# Reworking a minibinder against a nucleoside phosphorylase

The starting design is a helical minibinder of 93 residues, lying against the strands and adjoining loops of a pyrimidine/purine nucleoside phosphorylase from unclassified Gallionellaceae. All structures and outcomes here are computed predictions, unverified by experiment.

Target sequence: MSDKFDNVSVGKKANVFFDGKCVSHSVYFPDGSRKTCGVILPGSQLTFNVGAPELMEITAGTCSVKIAGESAFRTYAAGDSFKVAENGSFEIRTAADTVDYVCSFG

Starting binder: GKMTKKELKELLLEKLKKDEEEFGENADKLRELIKTGKMFKKAKEIQKAYEESGFYQEAKQEYKDDEDAQLVYNFLIKKLGPKAFKLMKKVEQ

Modelled complex:
């Protein structure tokens, strides 16, 4: 499967979280939708809060994620994904790997 | 229901009073931010940053040395969750 998006606009300003431990760029599609493509640095333990529902697709590396309301952390690697409910949150932990992700909204 | 700005201020003051010890010396600053309406301005900025980036984030990454924004973020997330920022932006209008 393609590892690229075609026919998109990329926001020039980076989205920077947690002193640079997570950085992403917004990607805009012709239908008006948006995704973000980002990285989370090794050794990170970050809690993200969302507004609209989100789909988090892990595209590289391995991480542990605890979604608010669930009892435990679960392991996610490239090809895995998880959903975050409207106004939800999740904690993501990285160890030795940089983790790449694509976040979709709605 | 649509909550008014005045009603939201009263709710926020009530939630602050209930857990005042949790916020320590920051409680007085938070109360000032609520009463003056500056908390609403900071929340609106945080909501805008979320709309641009996809995650709610501590405002200090967007606004260097903005201690007020960090206090607002932590308070609102803790007391109302992420929905607080959209709500506070909405009632400002």
């Amino acid at each position: 499967m393609s590892d690229k998006f075609d026919n998109v606009s990329v926001g020039k300003k980076a989205n920077v979280f947690f002193d640079g431990k997570c950085v992403s760029h917004s990607v805009y599609f012709p239908d008006g939708s948006r995704k973000t493509c980002g990285v989370i640095l090794p050794g990170s333990q970050l809690t993200f809060n969302v507004g609209a529902p989100e789909l988090m697709e892990i595209t590289a590396g391995t991480c542990s994620v605890k979604i608010a309301g669930e009892s435990a952390f679960r392991t996610y690697a490239a090809g895995d994904s998880f959903k975050v409910a409207e106004n939800g949150s999740f904690e993501i932990r990285t160890a030795a790997d940089t983790v790449d992700y694509v976040c979709s909204f709605g | 229901g649509k909550m008014t700005k005045k009603e939201l201020k009263e709710l926020l003051l009530e939630k602050l009073k209930k857990d005042e010890e949790e916020f320590g010396e920051n409680a007085d600053k938070l109360r000032e931010l609520i009463k003056t309406g500056k908390m609403f301005k900071k929340a609106k900025e945080i909501q805008k940053a979320y709309e641009e980036s996809g995650f709610y984030q501590e405002a200090k990454q967007e606004y260097k040395d903005d201690e007020d924004a960090q206090l607002v973020y932590n308070f609102l997330i803790k007391k109302l969750g992420p929905k607080a920022f959209k709500l506070m932006k909405k009632v400002e209008q």

The binder presents the end of helix 3, a short loop and helix 4. From the loop, Phe55 reaches among the target's Phe17, Phe48, Val50, Glu54, Met56 and Phe90. The binder's Tyr56 pairs backbone to backbone with target Asn49, and its Glu62 forms a salt bridge with target Lys13. Helices 5 and 6 touch target Asn49 and Asn87.

Each design makes swaps in the template, meaning the best binder so far.

## 1. E58I and K60F

Two swaps go into helix 4, E58I and K60F, and the predicted outcome is a large improvement in binding. Neither old side chain holds a steady contact. Ile58 now lies against target Asn15 and Phe17, while Phe60 finds no lasting partner. The binder's Tyr50 also gains a hydrogen bond to target Glu54. Covering an aromatic ring with isoleucine plausibly helps, though the swaps are not separated. This design becomes the template.

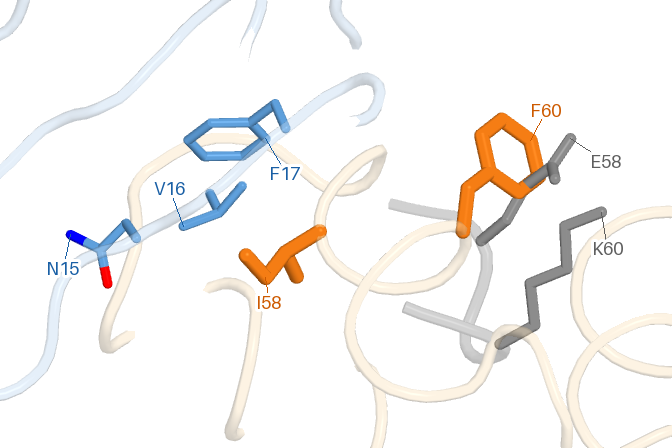
E58I and K60F near target Asn15, Val16 and Phe17, with old side chains gray, new ones orange and target residues blue. The close-ups each come from a single predicted structure, whose polar contacts are dashed; the description keeps to bonds found in a majority of the models.

## 2. S53D and F55S

With S53D and F55S in its loop, the binder is expected to bind far less tightly. In the template, Ser53 touches target Asn15 and Phe17, and Phe55 fills the hydrophobic pocket. The variant cannot be placed reliably. Serine would probably leave that pocket empty, and aspartate would put a charge beside a ring.

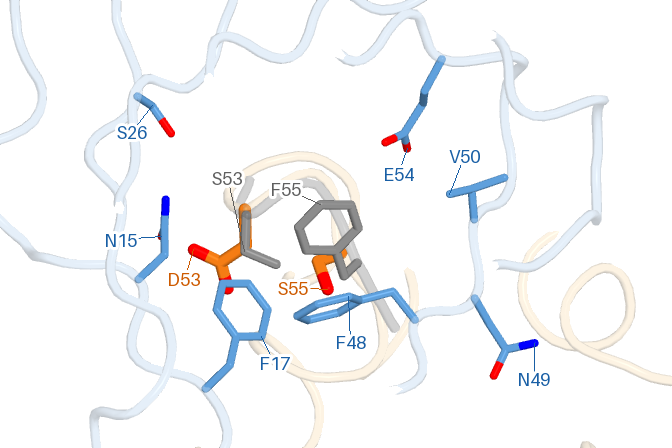
S53D and F55S with target Asn15, Phe17, Phe48 and Val50.

## 3. I58E and Y63H

Modelling I58E and Y63H, both in helix 4, suggests much poorer binding. Glu58 gives up the packing against target Asn15 and Phe17, and the binder's Tyr50 loses its bond to target Glu54. Position 63 stays clear of the target with either residue, so suspicion falls on the lost isoleucine, although His63 could disturb the binder's own fold.

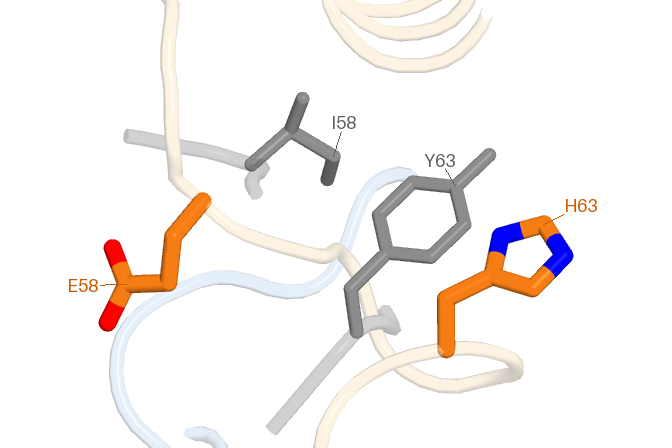
The binder swaps I58E and Y63H, with no target residue near enough to draw.

## 4. E51N and F55M

With E51N and F55M present, the binder's hold is predicted to loosen sharply. No dependable pose emerges. Glu51, in helix 3, bonds to target Arg34 through its backbone, which asparagine could also do. Losing the ring of Phe55 from the pocket therefore seems the likelier cause, though this pair cannot establish it.

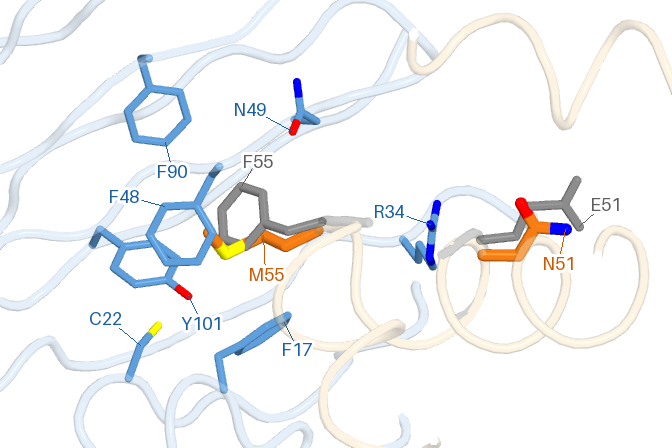
E51N and F55M with target Phe17, Arg34, Phe48 and Phe90.

## 5. S53Y and E62T

Next come S53Y and E62T, and predicted affinity worsens greatly. The binder's placement becomes uncertain. Tyrosine may be too bulky for the loop position beside target Asn15 and Phe17, while threonine in helix 4 cannot reproduce the salt bridge to target Lys13. Either could be responsible.

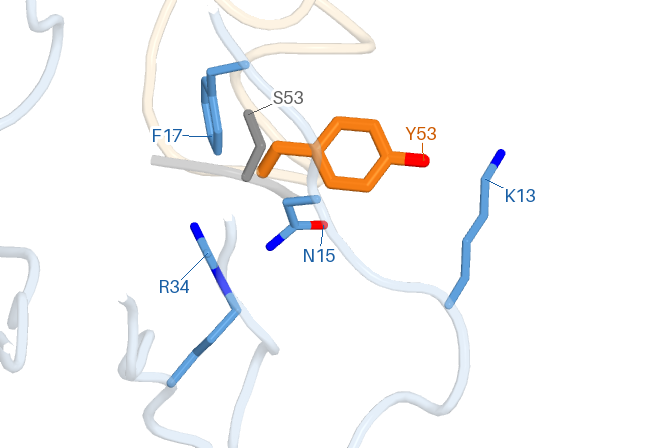
S53Y with target Lys13, Asn15, Phe17 and Arg34.

## 6. Q57E

Q57E, in helix 4, appears to improve predicted binding. Glutamate is nearly the same shape as glutamine and keeps its contacts, resting against target Phe18, Phe48 and Asn49 and hydrogen bonding to that asparagine's backbone and side chain. The gains lie elsewhere: binder Ile77 meets target Asn49, and binder Lys86 bonds to the backbone of target Gly51 and forms a salt bridge with target Glu86. How the swap brings this about is unclear. Glu57 joins the template.

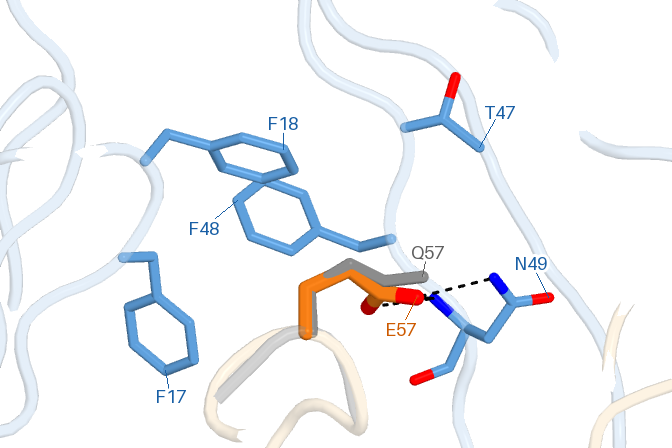
Q57E with target Phe18, Phe48 and Asn49.

## 7. E57Y and K83M

The binder receives E57Y and K83M, and the computed outcome is a steep decline in binding. There is no trustworthy complex to inspect. A tyrosine ring probably cannot match the hydrogen bonds from Glu57 to target Asn49, and methionine removes a charge from helix 6, where Lys83 leans on target Asn87.

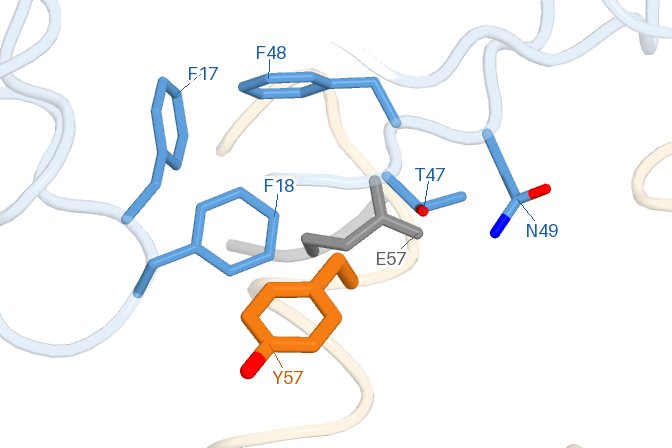
E57Y with target Phe17, Phe18, Phe48 and Asn49.

## 8. S53N

With S53N alone, the binder is expected to bind less tightly. Asparagine touches target Asn15 and Phe17 just as serine does, so the contacts do not explain the drop. Taken with the aspartate and tyrosine designs, it hints that this loop position prefers a small residue.

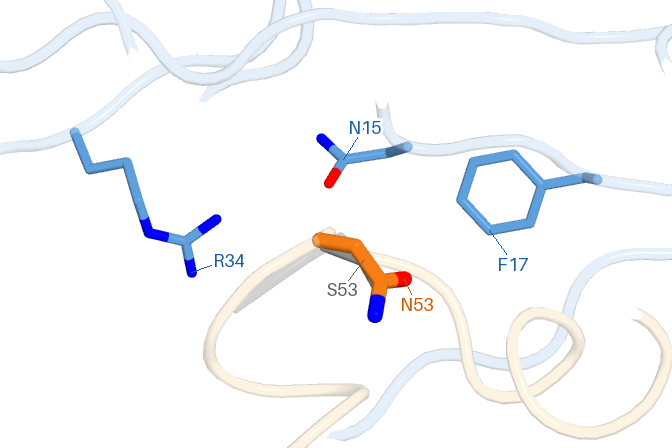
S53N with target Asn15, Phe17 and Arg34.

## 9. G54E and Q61E

Modelling G54E and Q61E suggests better binding. The loop's Gly54 only grazes the target. Its replacement stretches across target Phe17, Thr36, Cys103 and Phe105 and hydrogen bonds to Ser24, Thr36 and Tyr101, whose hydroxyls suit a carboxylate. In helix 4, Glu61 stays against target Val16 but lacks glutamine's bond to the backbone of target Asp19. The contacts point toward position 54, without isolating it, and both swaps enter the template.

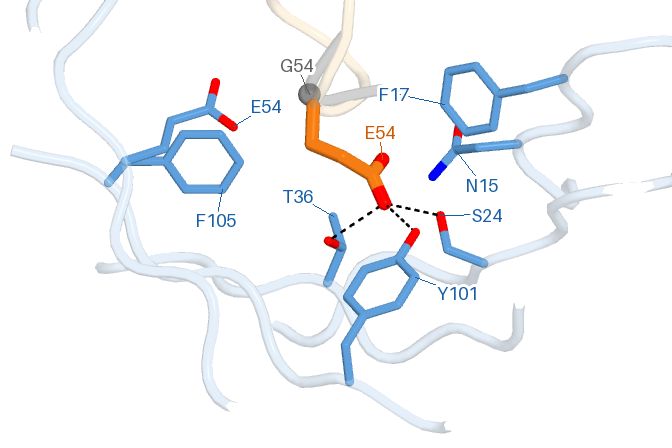
G54E with target Phe17, Ser24, Thr36, Tyr101 and Phe105.

## 10. F60M

Once F60M is present, the binder's hold is predicted to loosen. In the current template, Phe60 of helix 4 rests against target Phe18, and methionine makes no lasting contact in its place. Binder Glu61 also slips off target Val16. Ring against ring packing seems to be worth keeping here.

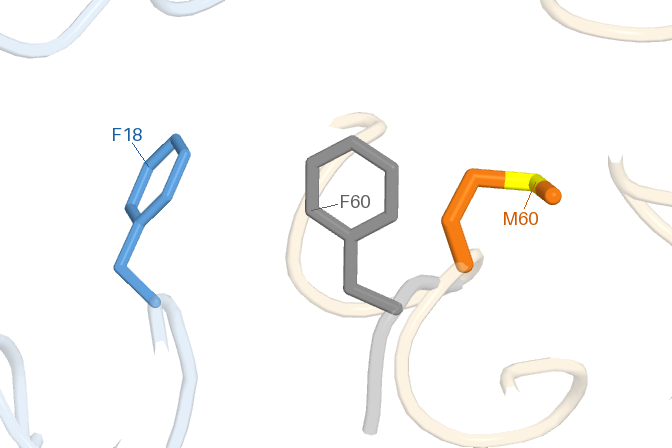
F60M beside target Phe18.

## 11. F55M

The swap is F55M by itself, and predicted affinity falls a long way. The binder no longer settles into a clear pose. Methionine is hydrophobic, so greasiness alone seems insufficient: the pocket lined by target Phe17, Phe48 and Phe90 probably needs a flat, rigid ring. This swap could by itself account for the decline in design 4.

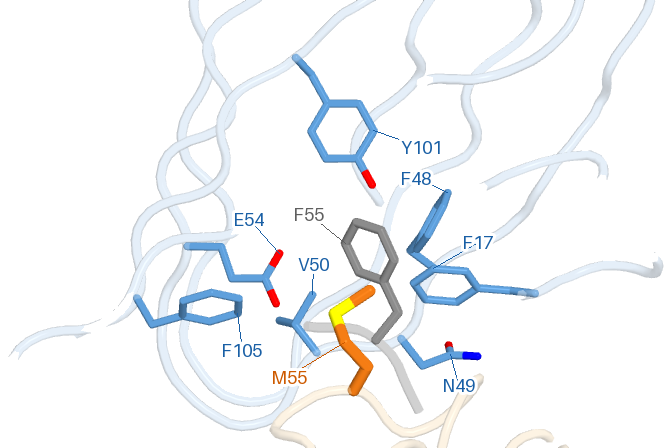
F55M with target Phe17, Phe48, Val50 and Tyr101.

## 12. F55H

F55H appears to impair predicted binding severely. His55 still touches target Phe17 and Phe48 and adds a hydrogen bond to target Glu54, but it loses target Val50, Met56 and Phe90. Meanwhile, binder Tyr50 loses its own bond to that glutamate. A smaller, polar ring seems a poor substitute for phenylalanine in this pocket.

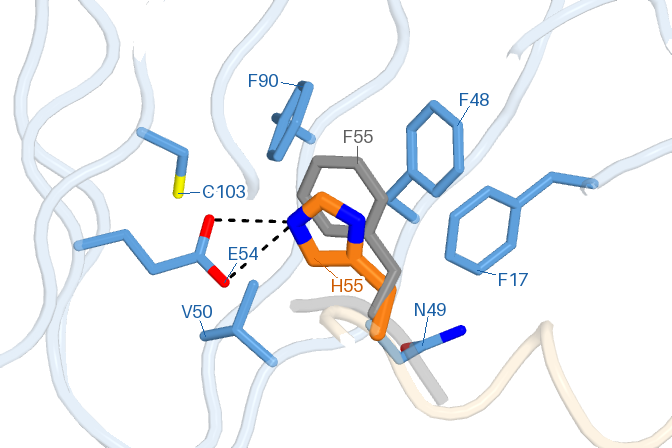
F55H with target Phe17, Phe48, Val50, Glu54 and Phe90.

## 13. F55K and E57V

F55K and E57V are made together, and the predicted outcome is a large decline in binding. With the placement unresolved, the explanation rests on chemistry. Lysine would carry a charge into the hydrophobic pocket, and valine has no side-chain group to hydrogen bond with target Asn49.

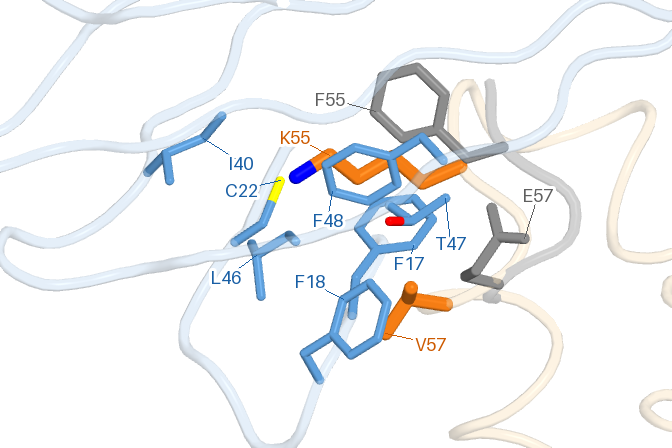
F55K and E57V with target Phe17, Phe18, Thr47 and Phe48.

## 14. I58E and E61Q

With I58E and E61Q, the binder is expected to bind far less tightly. Both restore starting residues in helix 4, where Ile58 covers target Asn15 and Phe17 and Glu61 touches target Val16. No convincing pose results. Both designs that remove Ile58 fare badly, which suggests its packing matters, though each carries another swap.

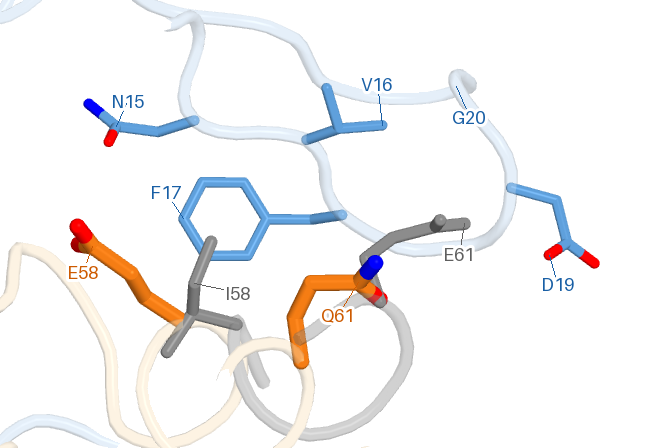
I58E and E61Q with target Asn15, Val16, Phe17 and Asp19.

## 15. E54R and I77V

Modelling E54R and I77V suggests much poorer binding. The docking is too uncertain to read. Arginine is longer than the loop glutamate and cannot accept hydrogen bonds as it does from target Ser24, Thr36 and Tyr101. Valine also shortens the helix 5 side chain that reaches target Asn49, and may share the blame.

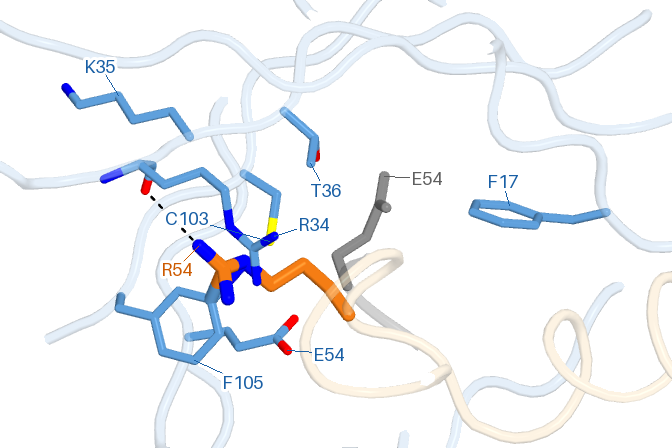
E54R with target Phe17, Arg34, Thr36, Cys103 and Phe105.

## 16. Y50P

With Y50P in place, the binder's hold is predicted to loosen drastically. Tyr50 lies over target Val50 and Gly51 and hydrogen bonds to target Glu54 and the backbone of Gly51 and Ala52. The variant has no well-defined position on the target. Proline removes both ring and hydroxyl, and may also distort helix 3.

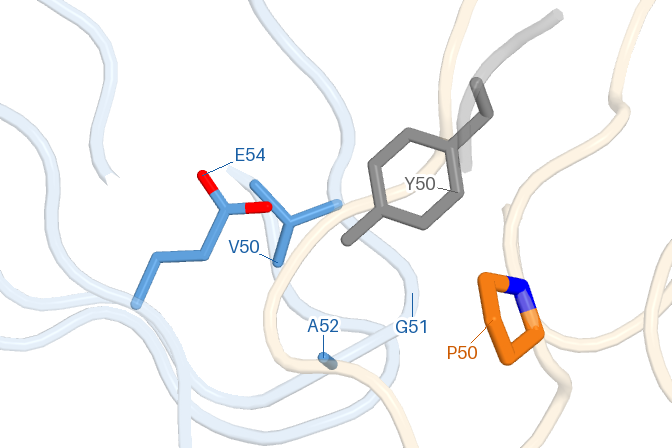
Y50P with target Val50, Gly51, Ala52 and Glu54.

## What this target wants

The best binder overall is design 9, which carries G54E, Q57E, E58I, K60F and Q61E. It has a confidently modelled interface and is predicted to bind far better than the start.

Final binder: GKMTKKELKELLLEKLKKDEEEFGENADKLRELIKTGKMFKKAKEIQKAYEESEFYEIAFEEYKDDEDAQLVYNFLIKKLGPKAFKLMKKVEQ

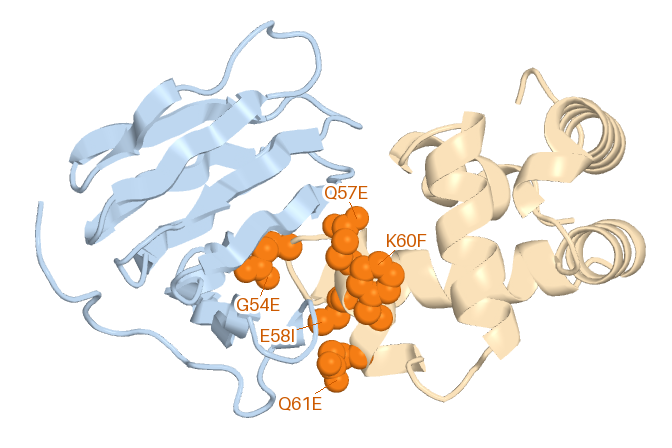
The whole final complex, with the target pale blue, the binder pale orange and side chains that differ from the start as orange spheres.

The predictions favor an interface built around phenylalanine at binder position 55, seated among target Phe17, Phe48, Val50, Met56 and Phe90. Beside it they favor more nonpolar packing, with isoleucine at 58 against target Phe17 and an aromatic ring at 60 against target Phe18.

Around that core, they favor polar groups with specific partners: tyrosine at binder position 50 for the target's Gly51 loop and Glu54, glutamate at 57 for target Asn49, and glutamate at 54 for the hydroxyls of target Ser24, Thr36 and Tyr101. The support for binder positions 54 and 58 comes only from paired swaps.

They disfavor flexible, small or polar replacements at binder position 55, proline at 50, methionine at 60 and the larger residues tried in place of Ser53. More tentatively, they argue against arginine at 54, tyrosine or valine at 57, and glutamate at 58.